Client: This site offers an exposed strand edge beside a greasy, proline-rich loop, with acidic side chains close by. How does a binder satisfy the backbone, cover the grease and live with the charge? The target is a polyketide cyclase/dehydrase/lipid transport protein from Pseudonocardiaceae.

Target sequence: MSPTQPRPSGPPTGTPEDDPADALLRRIGAQLIAVAPEGWRRIDFTATMATMVEDFALTVVLPDGGTPPVDPPPGIKPDLMDLRHRMYEPGRGTWLSLRLVIDPPGSYVVDFNFDLDPRWDPPVPDVVFQRDFEAYPRDPAHVPGWLRERLAGGAGDGERSPRP

Starting minibinder: MRLFSISSDNKEDLLAFLDVSEDLPEEMKELIREKLEENGLGPYSGEVKEDDVEITFEISEIDGKVYIAFYRRRRRR

The two are predicted to dock like this:
């Protein structure tokens, strides 16, 4: 029910011109460009992530329509993990997937998925979502139905005995 | 290129992943289980006998977390 994009106050600091998440996105984009072959026409990158799972897909399109095999750059994983952390809002979780499309010379569009089932293939066990929920909790109003089922299926009963 | 990776500092979480992964061949799962027990590192390969999908894997350890990376490749038609 609350509006999106609250500005939780931290200690008073200078007013940086850059949003830290935007700075990370630009750094991620620069890393993707750095591994693209010369003359690339489009970079299409998808990251689907939880605390235990990283599923990266990188496609680089050349002017002739070719898509050479290009590996995601090694530095992108910690930056993506940092981005998930920075975009976490208490009670609201963080994103589960993003798609980043870059056109020359470096303009980009990004889309984040906070609530849709990532549908990993191969499938992942419920513990993946339970661990991510422990790291990035959500209030019940922000738990989609598919996620509620995954959270209940792995440890909904008796896994943690409330014993001395 | 697609890179699928699962990781944990708790080996039992990784074993749980193998238990639910119906798309992986049992021989590959057994090899991965053996390597998790030995804490082995390095690329290992296997293949899925169903459909035209070939999966290889690599196990590594960084800062106490074990990573299993999977590389999925479709056969040409």
């Amino acid at each position: 029910m609350s509006p999106t994009q609250p500005r939780p106050s931290g200690p008073p600091t200078g007013t940086p011109e850059d949003d830290p998440a935007d700075a990370l996105l630009r750094r991620i984009g620069a890393q993707l460009i750095a591994v693209a072959p010369e003359g690339w026409r489009r970079i299409d990158f998808t990251a689907t992530m939880a605390t235990m799972v990283e599923d990266f897909a990188l496609t680089v399109v050349l002017p002739d329509g070719g898509t050479p095999p290009v590996d995601p750059p090694p530095g992108i994983k910690p930056d993506l993990m940092d981005l998930r952390h920075r975009m976490y809002e208490p009670g609201r979780g963080t994103w589960l997937s993003l798609r980043l499309v870059i056109d020359p010379p470096g303009s980009y569009v990004v889309d984040f998925n906070f609530d849709l089932d990532p549908r990993w293939d191969p499938p992942v066990p419920d513990v993946v979502f339970q661990r991510d929920f422990e790291a990035y909790p959500r209030d019940p109003a922000h738990v989609p139905g598919w996620l509620r089922e995954r959270l209940a299926g792995g440890a909904g009963d008796g896994e943690r005995s409330p014993r001395p | 290129m697609r890179l699928f990776s699962i990781s944990s500092d708790n080996k039992e979480d990784l074993l749980a992943f193998l238990d639910v992964s119906e798309d992986l061949p049992e021989e590959m799962k057994e090899l991965i289980r053996e390597k998790l027990e030995e804490n082995g590192l390095g690329p290992y390969s296997g293949e899925v006998k169903e459909d035209d999908v070939e999966i290889t894997f690599e196990i590594s350890e960084i800062d106490g977390k074990v990573y299993i990376a999977f590389y999925r490749r479709r056969r040409r038609r």

Consultant: The binder lays its first strand along the target's, and its first helix against the loop. All structures and binding effects here are computed predictions, not laboratory measurements. Each round mutates the template, meaning the best binder so far.

Client: Binder M1 starts that strand, making backbone hydrogen bonds to target L58 and V70 and resting against P69, V70 and D71. What happens to binding with M1Q?

Consultant: Nothing really; predicted binding is roughly unchanged, so the template stays. Glutamine keeps the same contacts, suggesting that methionine's greasiness matters little here.

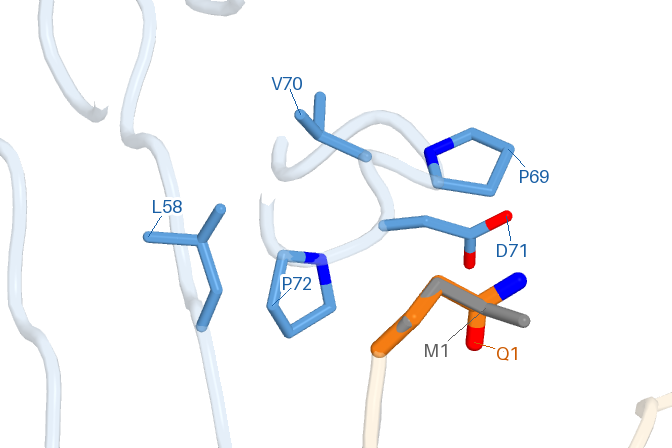
M1Q near target L58, P69, V70 and D71, with the old side chain gray, the new one orange and target residues blue. These views use one predicted model apiece and draw its polar contacts as dashes; the text goes by what most predictions agree on, which may be fewer bonds.

Client: Next to M1 in importance or not, I6 lies against target M52 and V53, while helix residue D13 touches M52 and forms a salt bridge with R131. Does M1K/I6W/D13V favour binding?

Consultant: It strongly disfavours predicted binding, leaving no reliable bound arrangement. Tryptophan may crowd the strand, and valine cannot form the salt bridge, but these effects are inseparable here.

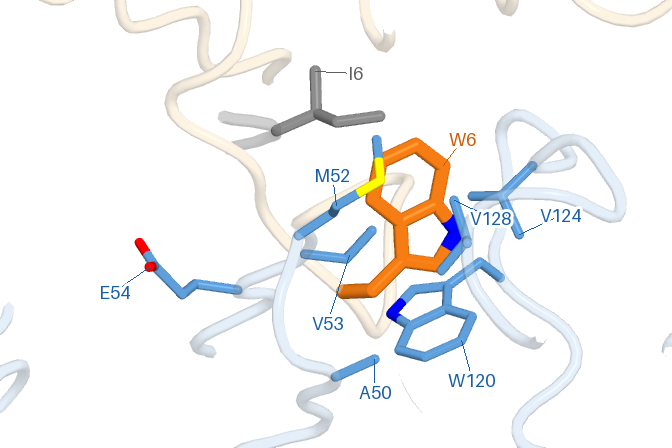
I6W overlaid on the template's pose, near target M52, V53 and W120.

Client: Binder L3 pairs its backbone with target F56, N10 grazes R131, and F17 covers P122, V124 and P125. Characterise the effect of L3M/N10S/F17I.

Consultant: Unfavourable: modelled binding suffers. M3 keeps the pairing and adds side-chain contact with F56, while S10 makes no lasting contact. I17 meets M52, P125 and V128 but leaves P122 and V124. Aromatic rings suit proline, so losing this one is a plausible cause, though it isn't isolated.

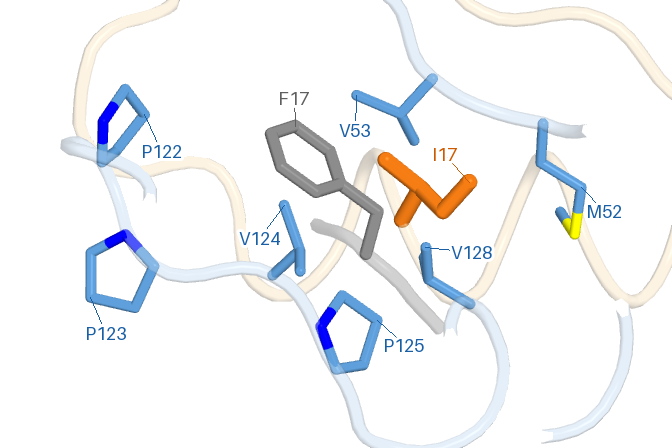
F17I among target M52, P122, V124, P125 and V128.

Client: Binder R2 forms a salt bridge with target D55 and hydrogen-bonds to the backbone of D121. What happens with R2L?

Consultant: Predicted binding gets much weaker, and the complex becomes uncertain. Leucine can make neither interaction, so this acidic spot probably needs a positive partner.

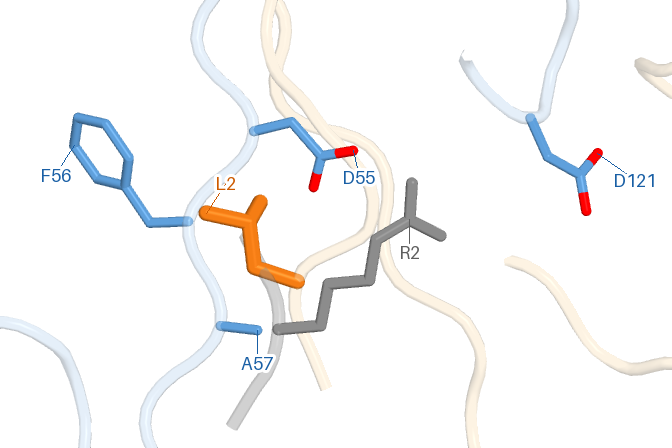
R2L overlaid on the template's pose, near target D55 and D121.

Client: Binder L3 and S5 pair with the backbone of target F56 and E54, and D13 bridges to R131. Comment on L3Y/S5M/D13W.

Consultant: It heavily disfavours binding in the model, with no dependable placement. All three side chains grow, so crowding is possible, but no single mutation can be blamed.

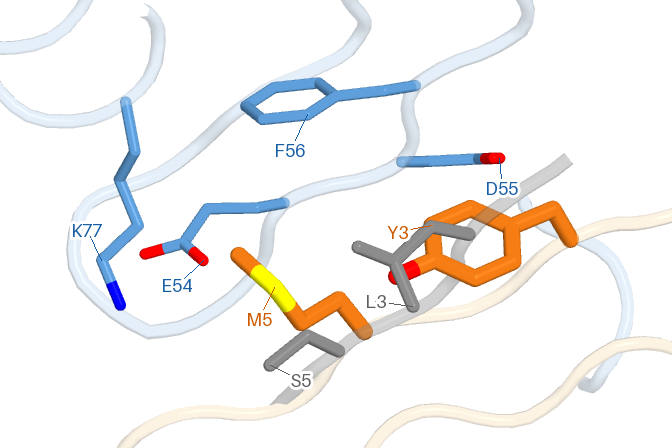
S5M and L3Y overlaid on the template's pose, near target E54, F56 and K77.

Client: Binder S7 pairs with the backbone of target M52, and loop residue D23 sits near the like-charged target D121. Including the R131 partner again, how would you characterise S7Q/D13T/D23L?

Consultant: Neutral: predicted binding is about the same, and the template stays. Q7 adds hydrogen bonds to target E54 and K77, T13 touches V127 instead of M52 and R131, and L23 just brushes P122. Binder R73 gains a salt bridge to target D71, while F17 loses V124. Gains and losses may cancel.

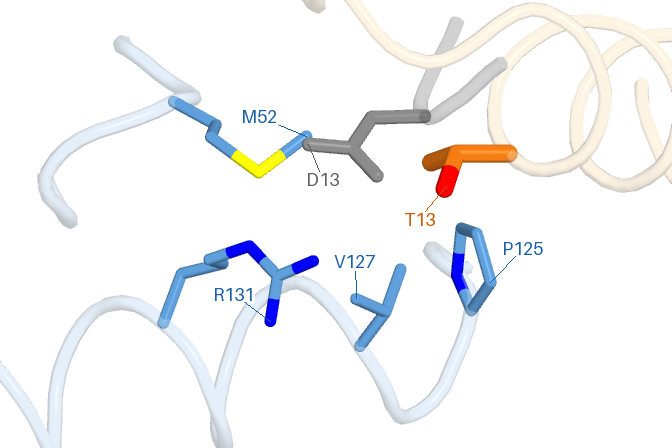
D13T near target M52, V127 and R131.

Client: Binder F4 nestles among target V53, D55, W120 and P122; R2 holds D55 and S7 pairs with M52. What happens with R2E/F4I/S7A?

Consultant: Expected binding drops sharply, and no convincing complex emerges. Glutamate would face target D55 with the same charge, which fits the R2L result, though the other mutations may contribute.

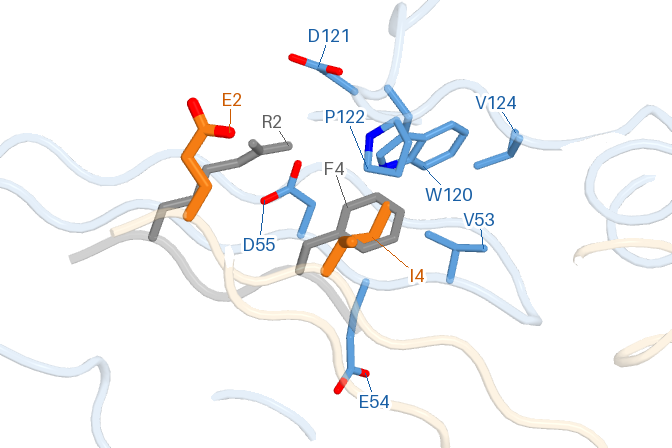
F4I and R2E near target V53, D55, W120 and D121.

Client: Binder S5 meets target E54 through its backbone. Does S5R alone favour binding?

Consultant: It strongly disfavours predicted binding; the binder's position becomes unreliable. Arginine might seem suited to E54, but target K77 is also close. Bulk or repulsion could be responsible.

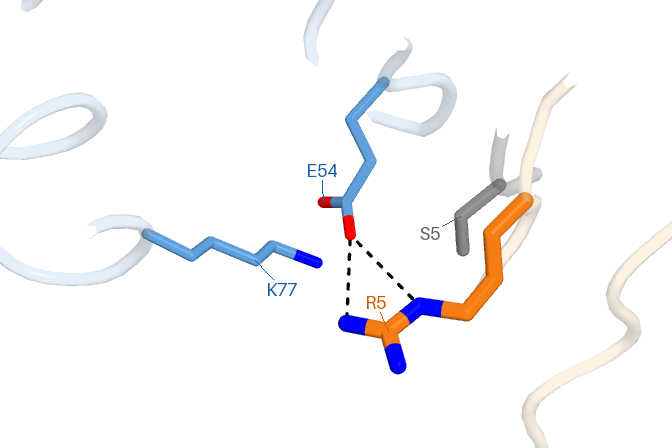
S5R near target E54 and K77.

Client: Binder I6 touches target M52 and V53, S7 pairs with M52, and Y67, on the fourth strand, leans against K77. Characterise I6L/S7A/Y67D.

Consultant: Very unfavourable: the prediction no longer settles on a binding mode. Leucine is less suited to strands than isoleucine, and aspartate lacks tyrosine's broad face, but neither explanation is tested separately.

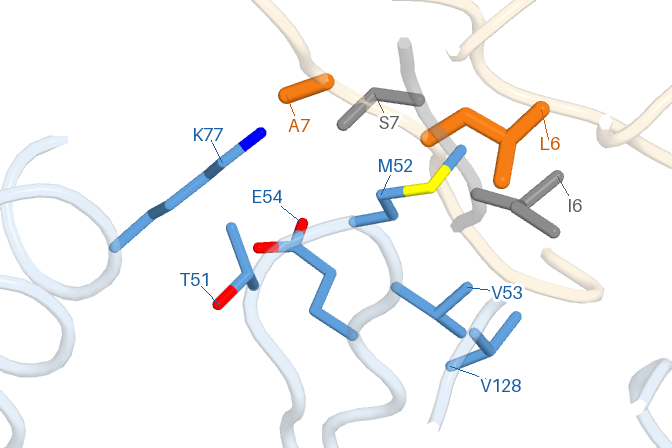
S7A and I6L near target M52, V53, E54 and K77.

Client: What happens with just S7N, at that backbone pairing with target M52?

Consultant: Modelled binding gets far weaker, without a trustworthy arrangement. Size alone seems insufficient to explain it, since the longer glutamine was tolerated alongside other mutations. The contacts leave the cause open.

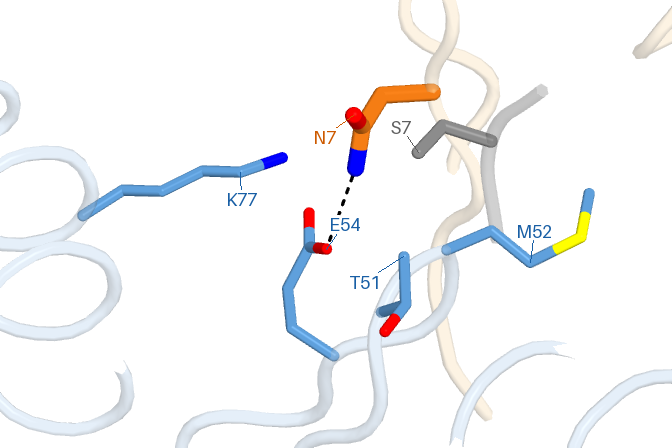
S7N near target T51, M52, E54 and K77.

Client: Binder S21, in the loop after the helix, only skims target P122 and P123. Comment on S21A.

Consultant: It greatly disfavours predicted binding, and the bound position is uncertain. Such light contacts don't explain so large a loss.

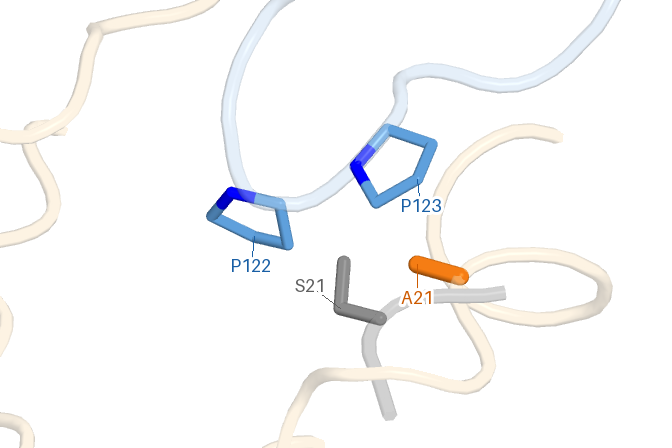
S21A beside target P122 and P123.

Client: Characterise D23T, at the binder aspartate facing target D121.

Consultant: Very favourable: predicted binding improves greatly, and this becomes the template. T23 hydrogen-bonds to D121 and sits against it. Binder S21 now hydrogen-bonds to the backbone of target P123, and L24 reaches P122. Replacing repulsion with a hydrogen bond probably seats the loop. Leucine also removed the charge, without a net gain in its combination, so the hydroxyl may matter.

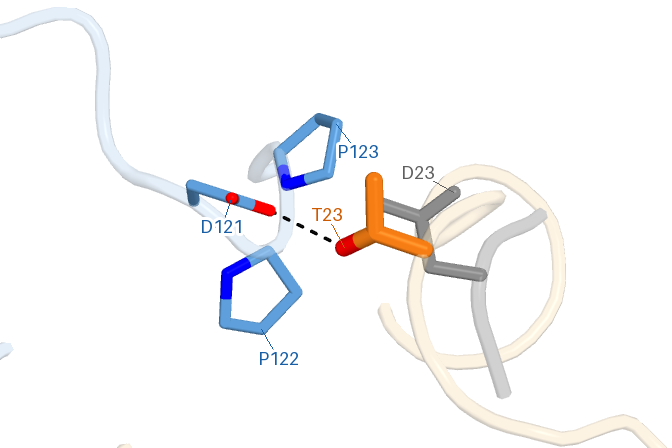
D23T beside target D121, P122 and P123.

Client: In this template, binder D13 touches target M52 and V127, S21 bonds to P123, and E37, on the second helix, has no consistent target contact. What happens with D13Y/S21A/E37K?

Consultant: Predicted binding improves, so all three mutations join D23T in the template. Y13 lies across M52, V127 and R131, A21 trades the hydrogen bond for contact with P122, and K37 stays uninvolved. Binder F4 gains target V124, S5 adds a hydrogen bond to E54, and R73 bridges to D71, while M1 loses P69 and its backbone bond to V70.

Tyrosine's wider coverage may help, but the credit belongs to the set. S21A was damaging alone in the earlier template, so its effect appears to depend on context.

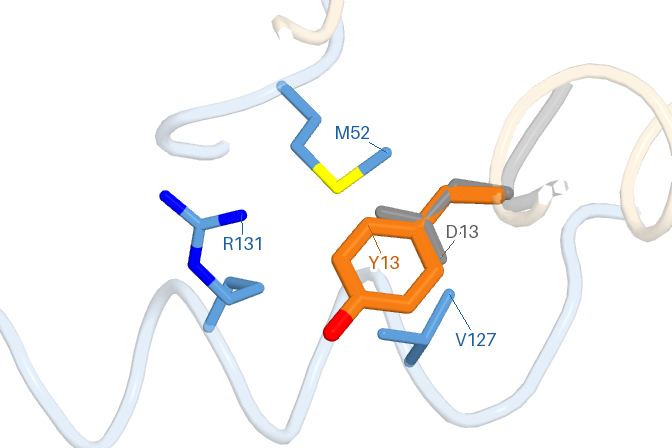
D13Y against target M52, V127 and R131.

Client: Binder N10 and N39 are in loops, and Y44 is on the second strand; none keeps hold of the target. Does N10V/N39E/Y44L favour binding?

Consultant: It strongly disfavours computed binding, with no credible docking. Interface contacts don't account for this; the binder's own fold may be disturbed.

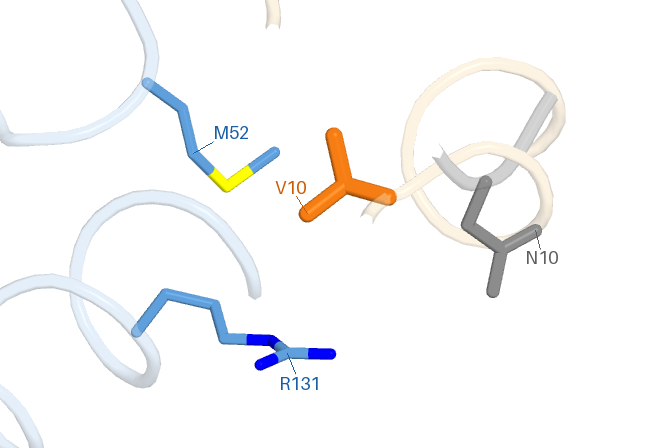
N10V near target M52 and R131.

Client: Binder F4 now contacts target V53, D55, W120, P122 and V124. Characterise F4L.

Consultant: Unfavourable: predicted binding suffers. Leucine retains only D55 and P122. Binder S5 also loses its extra bond to E54, and T23 no longer presses against D121. The smaller side chain probably underfills the pocket, loosening contacts nearby.

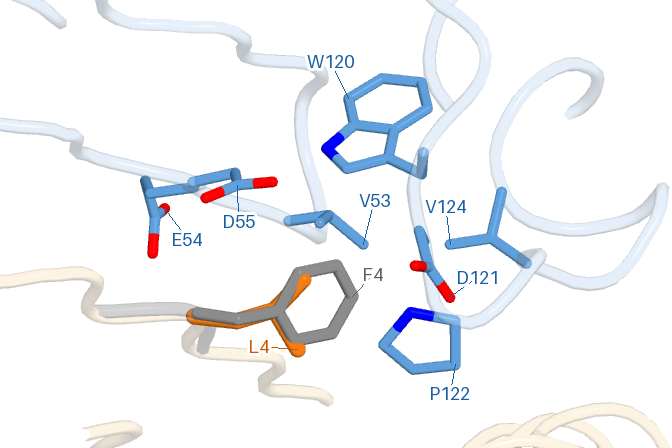
F4L among target V53, D55, W120, P122 and V124.

Client: Binder G40 and D51, in loops, and S60, on the third strand, have no regular target contact. What happens with G40P/D51G/S60R?

Consultant: Very little; expected binding is roughly unchanged, and the template stays. The new residues don't engage the target either, and the fold presumably accommodates them.

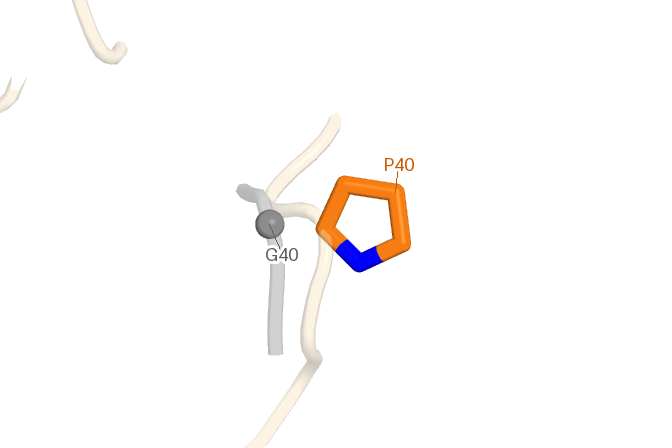
G40P, with no target residue close enough to be drawn.

Client: Which design comes out best overall?

Consultant: The one carrying D13Y/S21A/D23T/E37K. Its modelled interface is confident, and it is predicted to bind far better than the start.

Its sequence is: MRLFSISSDNKEYLLAFLDVAETLPEEMKELIREKLKENGLGPYSGEVKEDDVEITFEISEIDGKVYIAFYRRRRRR

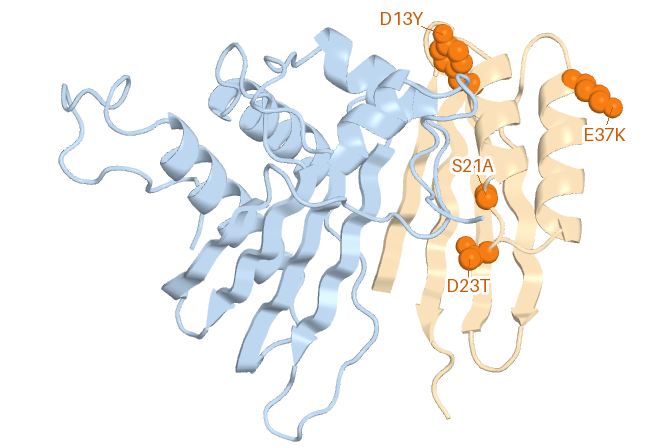
The whole final complex, with the target pale blue, the binder pale orange and side chains that differ from the start as orange spheres.

Client: So what does this target want from a binder?

Consultant: The predictions favour a strand whose positions 1, 3, 5 and 7 pair with the backbone of target L58, F56, E54 and M52. Along it, they favour arginine at 2 for target D55, phenylalanine at 4 for the pocket around V53 and W120, and small serine at 5. Binder I6 and S7 are worth keeping, while position 1 also accepts glutamine.

Over the target's proline-rich loop, the best design uses F17 and V20, with Y13 covering neighbouring M52 and V127, although the aromatics at 13 and 17 are only tested in combinations. The clearest predicted gain comes from a small, neutral hydrogen-bond donor, threonine, at binder position 23 opposite target D121.

The predictions argue against acids facing target D55 or D121, losing binder R2, shrinking F4, and placing arginine at 5 or asparagine at 7. They also favour caution with residues that scarcely meet the target, since changing those can still undo the modelled complex.